# Minibinder substitutions against an ABC-type transport auxiliary lipoprotein component

The target was an ABC-type transport auxiliary lipoprotein component domain-containing protein from unclassified Candidatus Omnitrophota.

Target sequence: MCCLLSGCGYTTRPGLASYLRTVHVKPFVNTIDLTQLTTATNRFPIYRHGMETEVTKAVLNRFQFTGLLRPAGAEKADCRLEGELVQFRRDALRYDADQQVEEWRLSVVVNVRFYDLHVTSETPAWEEGSLTGDTTYFERGSKAESESTALDRAIQDLARRIVERVVENW

Starting binder: QYYPYYNFPFPPENPDDYDFYTQMFDSMLDDGFVPEDFDVENMTKEDFEELYQKYKEWIQQQQQQ

Predicted complex (target, then binder):
Amino acid sequence: MCCLLSGCGYTTRPGLASYLRTVHVKPFVNTIDLTQLTTATNRFPIYRHGMETEVTKAVLNRFQFTGLLRPAGAEKADCRLEGELVQFRRDALRYDADQQVEEWRLSVVVNVRFYDLHVTSETPAWEEGSLTGDTTYFERGSKAESESTALDRAIQDLARRIVERVVENW
Amino acid sequence: QYYPYYNFPFPPENPDDYDFYTQMFDSMLDDGFVPEDFDVENMTKEDFEELYQKYKEWIQQQQQQ
């Protein structure tokens, strides 16, 4: 028996079942308006058109980047990921000497459902409420950036957390 | 083949978005939102994006009812 013990074939991927190789990502849908309309004092930022589409794209790109689960067609995928955008928040973190906001936190919040299609397509293997991607950004000064740029970063953080959640608890 | 080719007549502005268009159209077919013989080959990008918005609305309606 010629066993040239090759370390390159060994991986430590706890939480990801060895038979799961492909994922089908359903489009994230927006539910923010329904959620926000139920609050009496809600002053959240207005939903940015197409945010949920950018979440879907970011999740797909993250799966391709990490390579642990490859995007696939719905008929042949080992697992399915579904979700919806439930909240977009901008919170003041810090005020300057003039009592004006100096630094913001953006938060993008989703619900996510994950299906192991080798088990069943009817009941999620797990679901996660209020999974949040966030970032901070400065309003003024040499480090200032637009809310749009910061939002892109928050969505990338969200996609990273979604993919990490998918591979973590298997 | 686990990842079918759909012959879209429009190039994505960002090449990384090709998988997005493929995934979303495959999802529409799988859900029965469009028929199996739906003609994607003659769609403009704008027509596809409108279809995609209607599909997202349809998904949300299915979840509420």
């Amino acid at each position: 028996m010629c066993c040239l013990l090759s370390g390159c074939g060994y991986t430590t991927r706890p939480g990801l079942a060895s038979y799961l190789r492909t994922v089908h990502v359903k489009p994230f849908v927006n539910t923010i308006d329904l959620t926000q309309l139920t609050t009496a004092t809600n002053r959240f930022p207005i939903y940015r058109h197409g945010m949920e589409t950018e979440v879907t794209k970011a999740v797909l790109n993250r799966f391709q980047f990490t390579g642990l689960l490859r995007p696939a067609g719905a008929e042949k995928a080992d697992c399915r990921l579904e979700g919806e955008l439930v909240q977009f928040r901008r919170d003041a973190l810090r005020y300057d000497a003039d009592q004006q906001v100096e630094e913001w936190r953006l938060s993008v919040v989703v619900n996510v459902r994950f299906y192991d299609l080798h088990v069943t397509s009817e009941t999620p293997a797990w679901e996660e409420g209020s999974l949040t991607g966030d970032t901070t950004y400065f309003e003024r000064g040499s480090k200032a950036e637009s809310e749009s740029t910061a939002l892109d970063r928050a969505i990338q953080d969200l996609a990273r957390r979604i993919v990490e959640r998918v591979v973590e608890n298997w | 083949q686990y990842y079918p080719y759909y012959n879209f007549p429009f190039p994505p502005e960002n090449p990384d978005d090709y998988d997005f268009y493929t995934q979303m159209f495959d999802s529409m077919l799988d859900d029965g939102f469009v028929p199996e013989d739906f003609d994607v080959e003659n769609m403009t990008k704008e027509d596809f994006e409108e279809l995609y918005q209607k599909y997202k609305e349809w998904i949300q309606q299915q979840q509420q009812q």

All structures and binding outcomes here were computed, and none was tested experimentally.

## Y18E/Q23S

Judged against the starting design, Y18E/Q23S sharply diminished predicted binding. In the binder's first helix, Q23 had touched target L60 and hydrogen-bonded to H24 and the backbone of V25 and A72, while Y18 had no stable contact. The variant could not be placed reliably on the target, and neither substitution could be singled out.

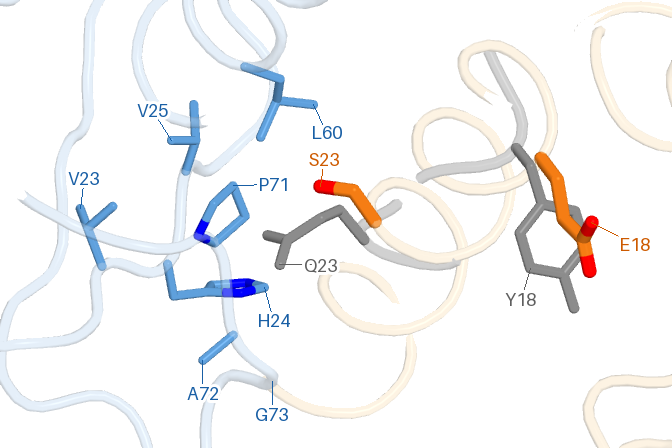
Y18E/Q23S laid onto the earlier pose near target H24, V25, L60 and A72, with old side chains gray, new ones orange and target residues blue. Each close-up shows one of several predicted models, with close polar atoms joined by dashes; the text follows the consensus of the predictions, so the two can differ.

## I59L

With I59L, predicted affinity held steady. In the second helix, leucine rested against target P27 and V29 as isoleucine had, suggesting that this nonpolar patch accepted either shape. The starting sequence remained the working design.

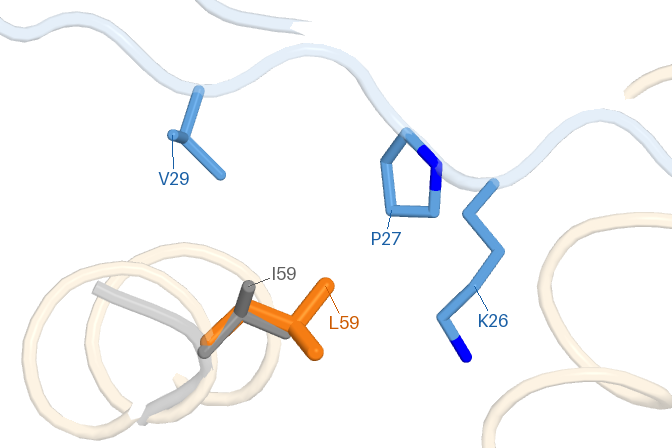
I59L beside target P27 and V29.

## D17W/Y52L

The D17W/Y52L variant was predicted to be a far worse binder than the working design, and was dropped. Binder D17 had formed a salt bridge with target K57, while Y52 had lain against P27 and hydrogen-bonded to T53. The replacements lacked the charge and hydroxyl for those bonds, a possible reason why no convincing complex emerged.

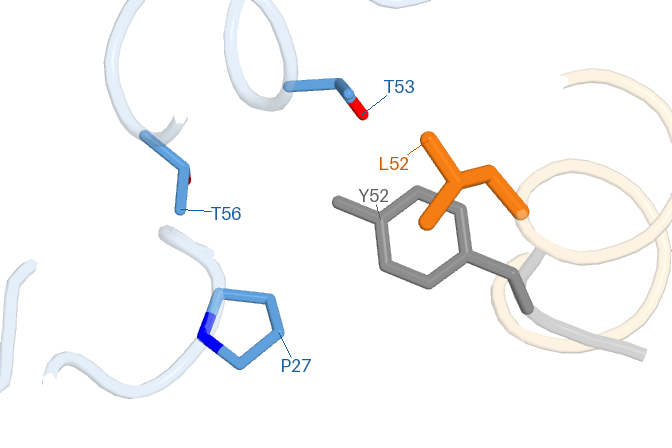
Y52L near target P27, T53 and T56.

## Q1N

The bottom line on Q1N was essentially unaffected predicted binding. The binder's first residue had only grazed target K76, and asparagine made no lasting contact, so little seemed to depend on it. Q1 was retained.

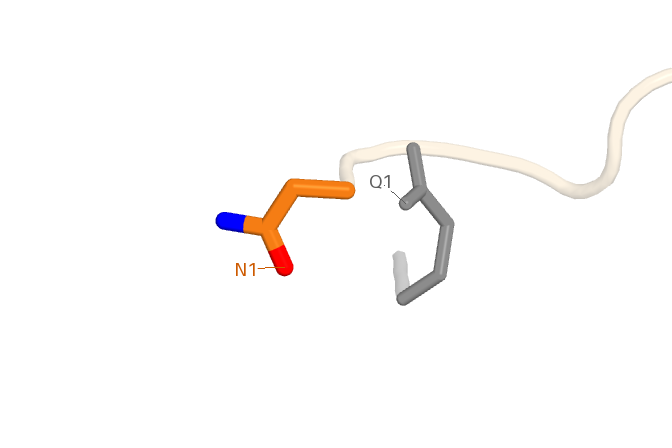
Q1N, with no target residue close enough to draw.

## D19N/E49D/Q53E

With D19N/E49D/Q53E, binding was expected to increase, and this variant became the working design. Binder N19 kept the hydrogen bond to target Q64, and position 49 stayed clear of the target. Binder Q53 had skimmed target E52, and glutamate now put a like charge there. These contacts did not explain the gain.

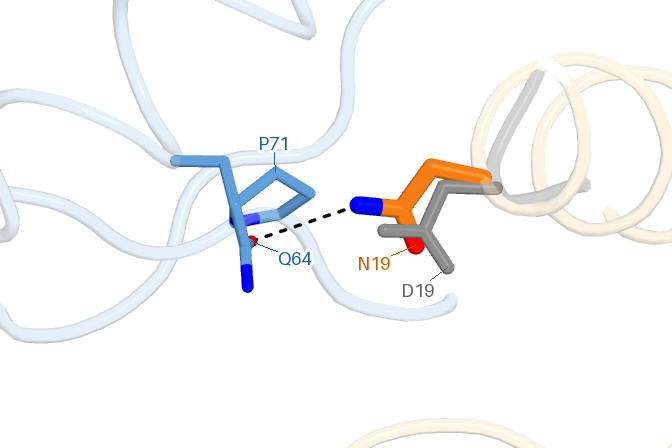
D19N near target Q64 and P71.

## D26T/S27E/Q60E

Against the working design, D26T/S27E/Q60E greatly weakened predicted binding and was discarded. Binder D26 had met target G73 and the A74 backbone, S27 had hydrogen-bonded to K26, and Q60 had reached V29 and the N30 backbone. Disturbing several contacts with target loops may have been too much, but without a reliable pose the cause stayed unresolved.

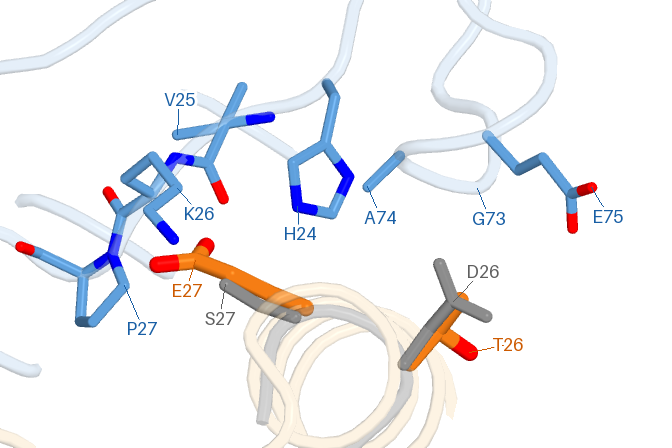
D26T and S27E laid onto the earlier pose near target K26, G73 and A74.

## N19D/K56Q

When N19D/K56Q was introduced, predicted affinity fell steeply, and the working design stood. Binder K56 had lain along target P27 and V29, with a salt bridge to E52 and a hydrogen bond to T53. Glutamine instead bonded to the F28 backbone, and binder I59 lost touch with P27. Binder D19 only brushed target L60 and Q64. Since aspartate had been there at the start, losing the lysine was the likelier cause, though it was not isolated.

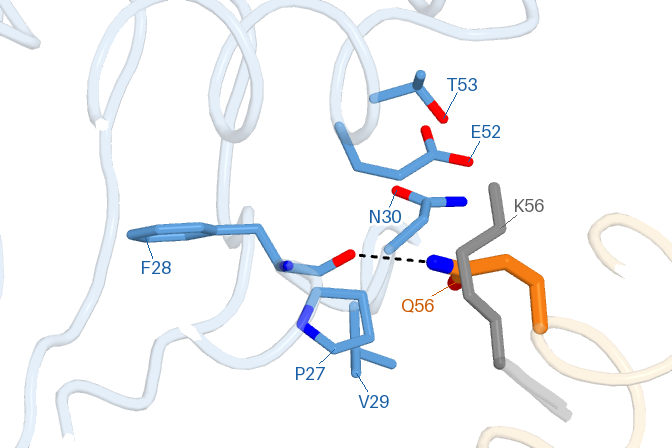
K56Q near target F28, E52 and T53.

## Q63R

The Q63R variant was a better predicted binder and became the working design. Near the binder's C-terminus, glutamine had made only glancing contact with target V29, E84 and R113. Arginine formed a salt bridge with E84 and a hydrogen bond to the G83 backbone, which apparently outweighed its closeness to the positive R113. Elsewhere, binder Q23 settled against target A72, while Q60 lost contact with V29.

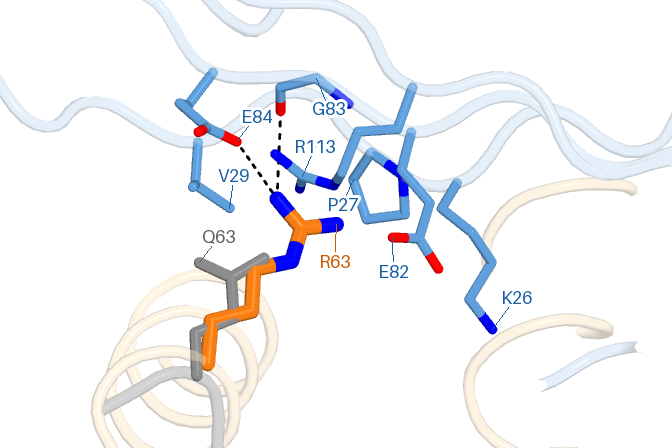
Q63R beside target G83, E84 and R113.

## R63E

For R63E, the verdict was much poorer predicted binding, so arginine stayed. Glutamate paired with target R113, but gave up the bonds to G83 and E84 and sat near the acidic E82 and E84. This strand surface therefore appeared to prefer a positive partner despite having an arginine of its own.

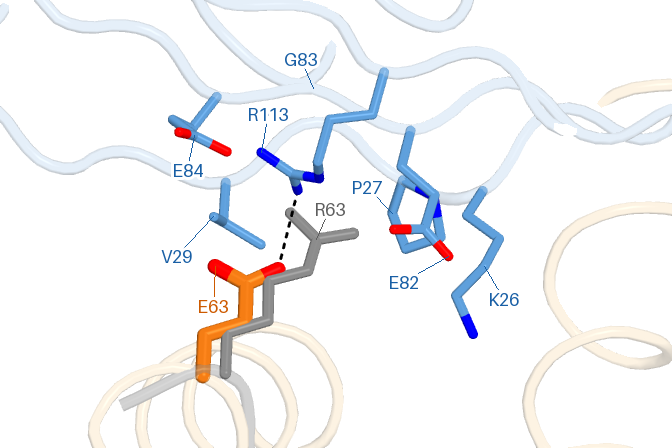
R63E among target E82, E84 and R113.

## K56D

With K56D, binding was expected to decrease greatly, and the substitution was rejected. The binder adopted a different pose, with D56 hydrogen-bonded to target Q64 in place of the lysine's contacts with V29, E52 and T53. A short acidic side chain would suit E52 poorly, so the lysine probably helped fix the original orientation.

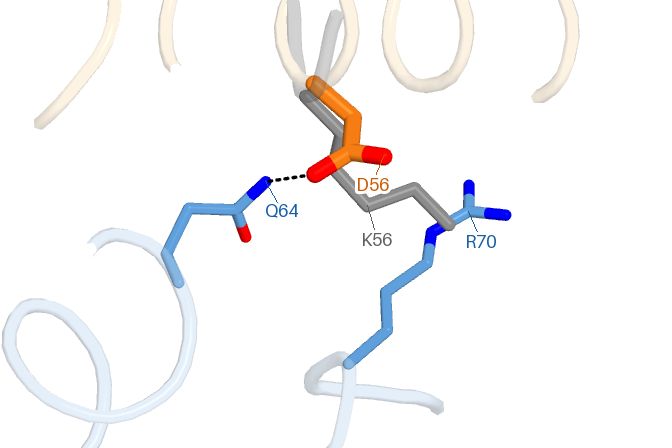
K56D near target Q64 and R70, with the old binder laid onto the new pose.

## D16S/Q60S

Relative to the working design, D16S/Q60S made no appreciable difference to predicted binding and was not kept. Binder position 16 grazed target N61 with either residue. S60 lost the hydrogen bond to the target's N30 backbone, while binder Q23 gained one to the V25 backbone. The N30 bond seemed dispensable in this setting.

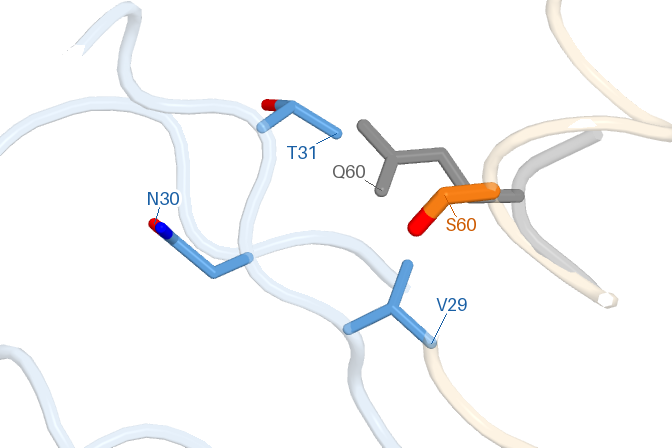
Q60S near target V29 and N30.

## F20N/K56W

Under F20N/K56W, predicted affinity dropped sharply, leaving the working design unchanged. Binder F20 had nestled among T53, T56, K57 and L60 on the target's helix. In the variant's altered pose, N20 touched L60 and bonded to the V25 backbone, while W56 lay against Q64, G67 and L69 to P71, having lost the lysine's salt bridge to E52. Losing either the aromatic packing or the charge pair could have displaced the binder.

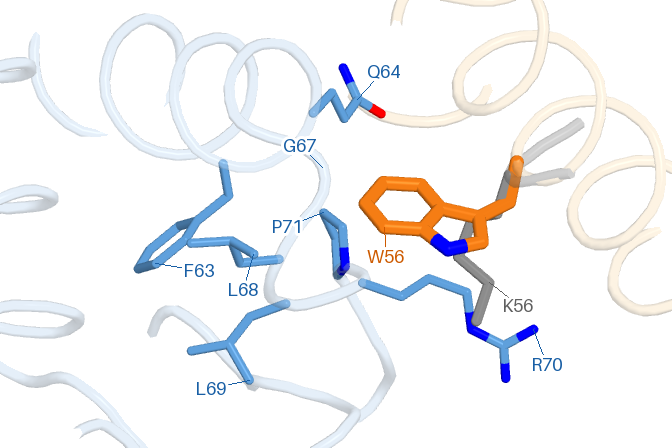
K56W near target Q64, G67, L69, R70 and P71, with the old binder laid onto the new pose.

## N19I/Q60K

The N19I/Q60K variant was predicted to bind better and took over as the working design. Binder I19 traded a hydrogen bond to target Q64 for packing against Q64 and P71, while K60 bonded to the N30 backbone as glutamine had. The added nonpolar contact was a plausible source of the gain, but the lysine could also have contributed.

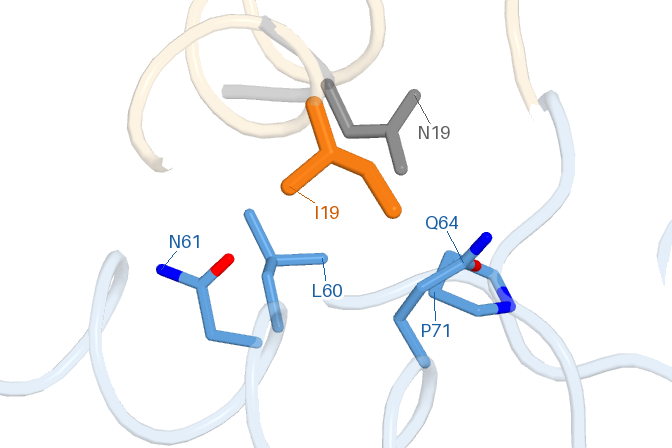
N19I beside target Q64 and P71.

## Q23S

Q23S left predicted binding about the same and was not adopted. Serine still touched target L60 but gave up the glutamine's contacts with P71 and A72, including a backbone hydrogen bond. This tolerance suggested that the earlier Y18E/Q23S loss came from Y18E or the combination, although the surrounding sequence had since changed.

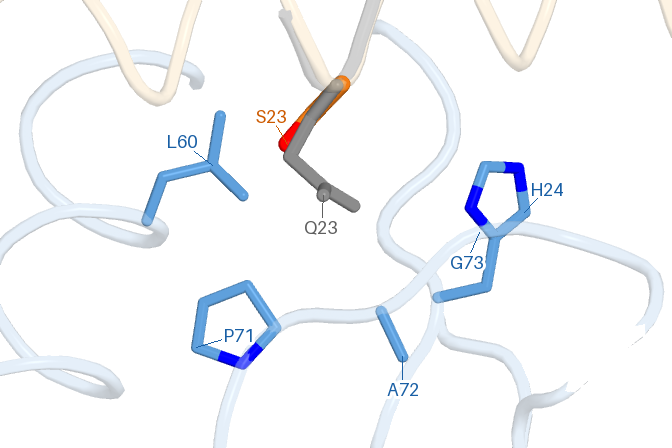
Q23S near target L60, P71 and A72.

## E53A

With E53A, binding was expected to stay level, so E53 remained. Alanine removed the like charge near target E52 and made no stable contact. The apparent repulsion seemed to cost little, perhaps because binder K56 was already paired with E52.

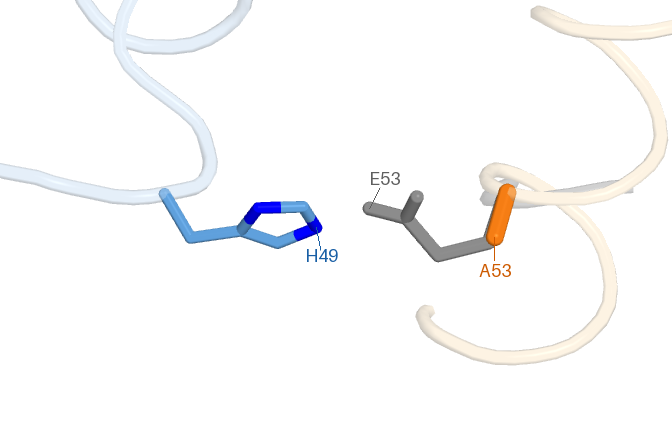
E53A near target H49.

## Y55K/R63Q

Compared with the working design, Y55K/R63Q severely reduced predicted binding and was set aside. Binder Y55 had rested on target P27 and hydrogen-bonded to K26, and R63 had engaged G83 and E84. No dependable pose remained. Earlier designs had docked with Q63, so suspicion fell on Y55K, which removed a ring and could have put a positive charge beside K26, though it was never tried alone.

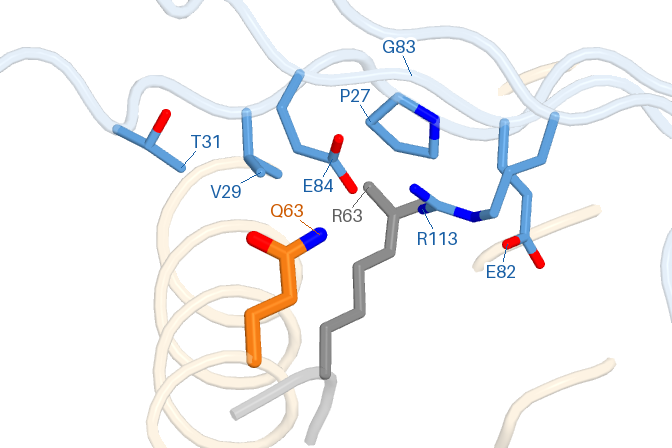
R63Q laid onto the earlier pose near target G83, E84 and R113.

## Final design and target preferences

The best design carried D19I/E49D/Q53E/Q60K/Q63R. It had a confidently modelled interface and was predicted to bind far better than the start.

Final binder: QYYPYYNFPFPPENPDDYIFYTQMFDSMLDDGFVPEDFDVENMTKEDFDELYEKYKEWIKQQRQQ

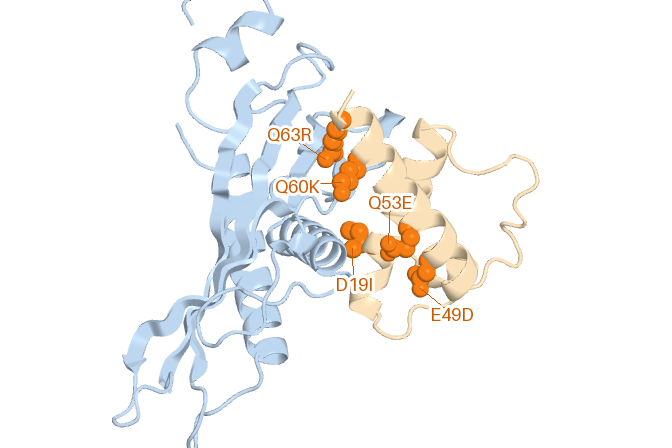
The final complex, with the target pale blue, the binder pale orange and side chains that differ from the start as orange spheres.

The predictions most clearly favored positive side chains at two binder positions: K56 facing target E52, and R63 facing E84. An acid at either was strongly disfavored, and every variant lacking K56 fared much worse.

They also favored keeping the nonpolar contacts: binder F20 on the target helix, Y52 and Y55 at P27, and isoleucine or leucine at 59 against P27 and V29. Binder I19 at target P71, together with K60, brought a further gain. At the polar contacts, the favored designs paired binder D17 with target K57, D26 with the A74 backbone, and S27 and D31 with K26. Support for D17, F20, D26, S27, Y52 and Y55 came only from combined substitutions, and D31 was never varied.

Binder positions 1, 16, 23, 53 and 60 tolerated smaller residues with little predicted change. Y18E warranted caution even though Y18 had no stable contact with the target.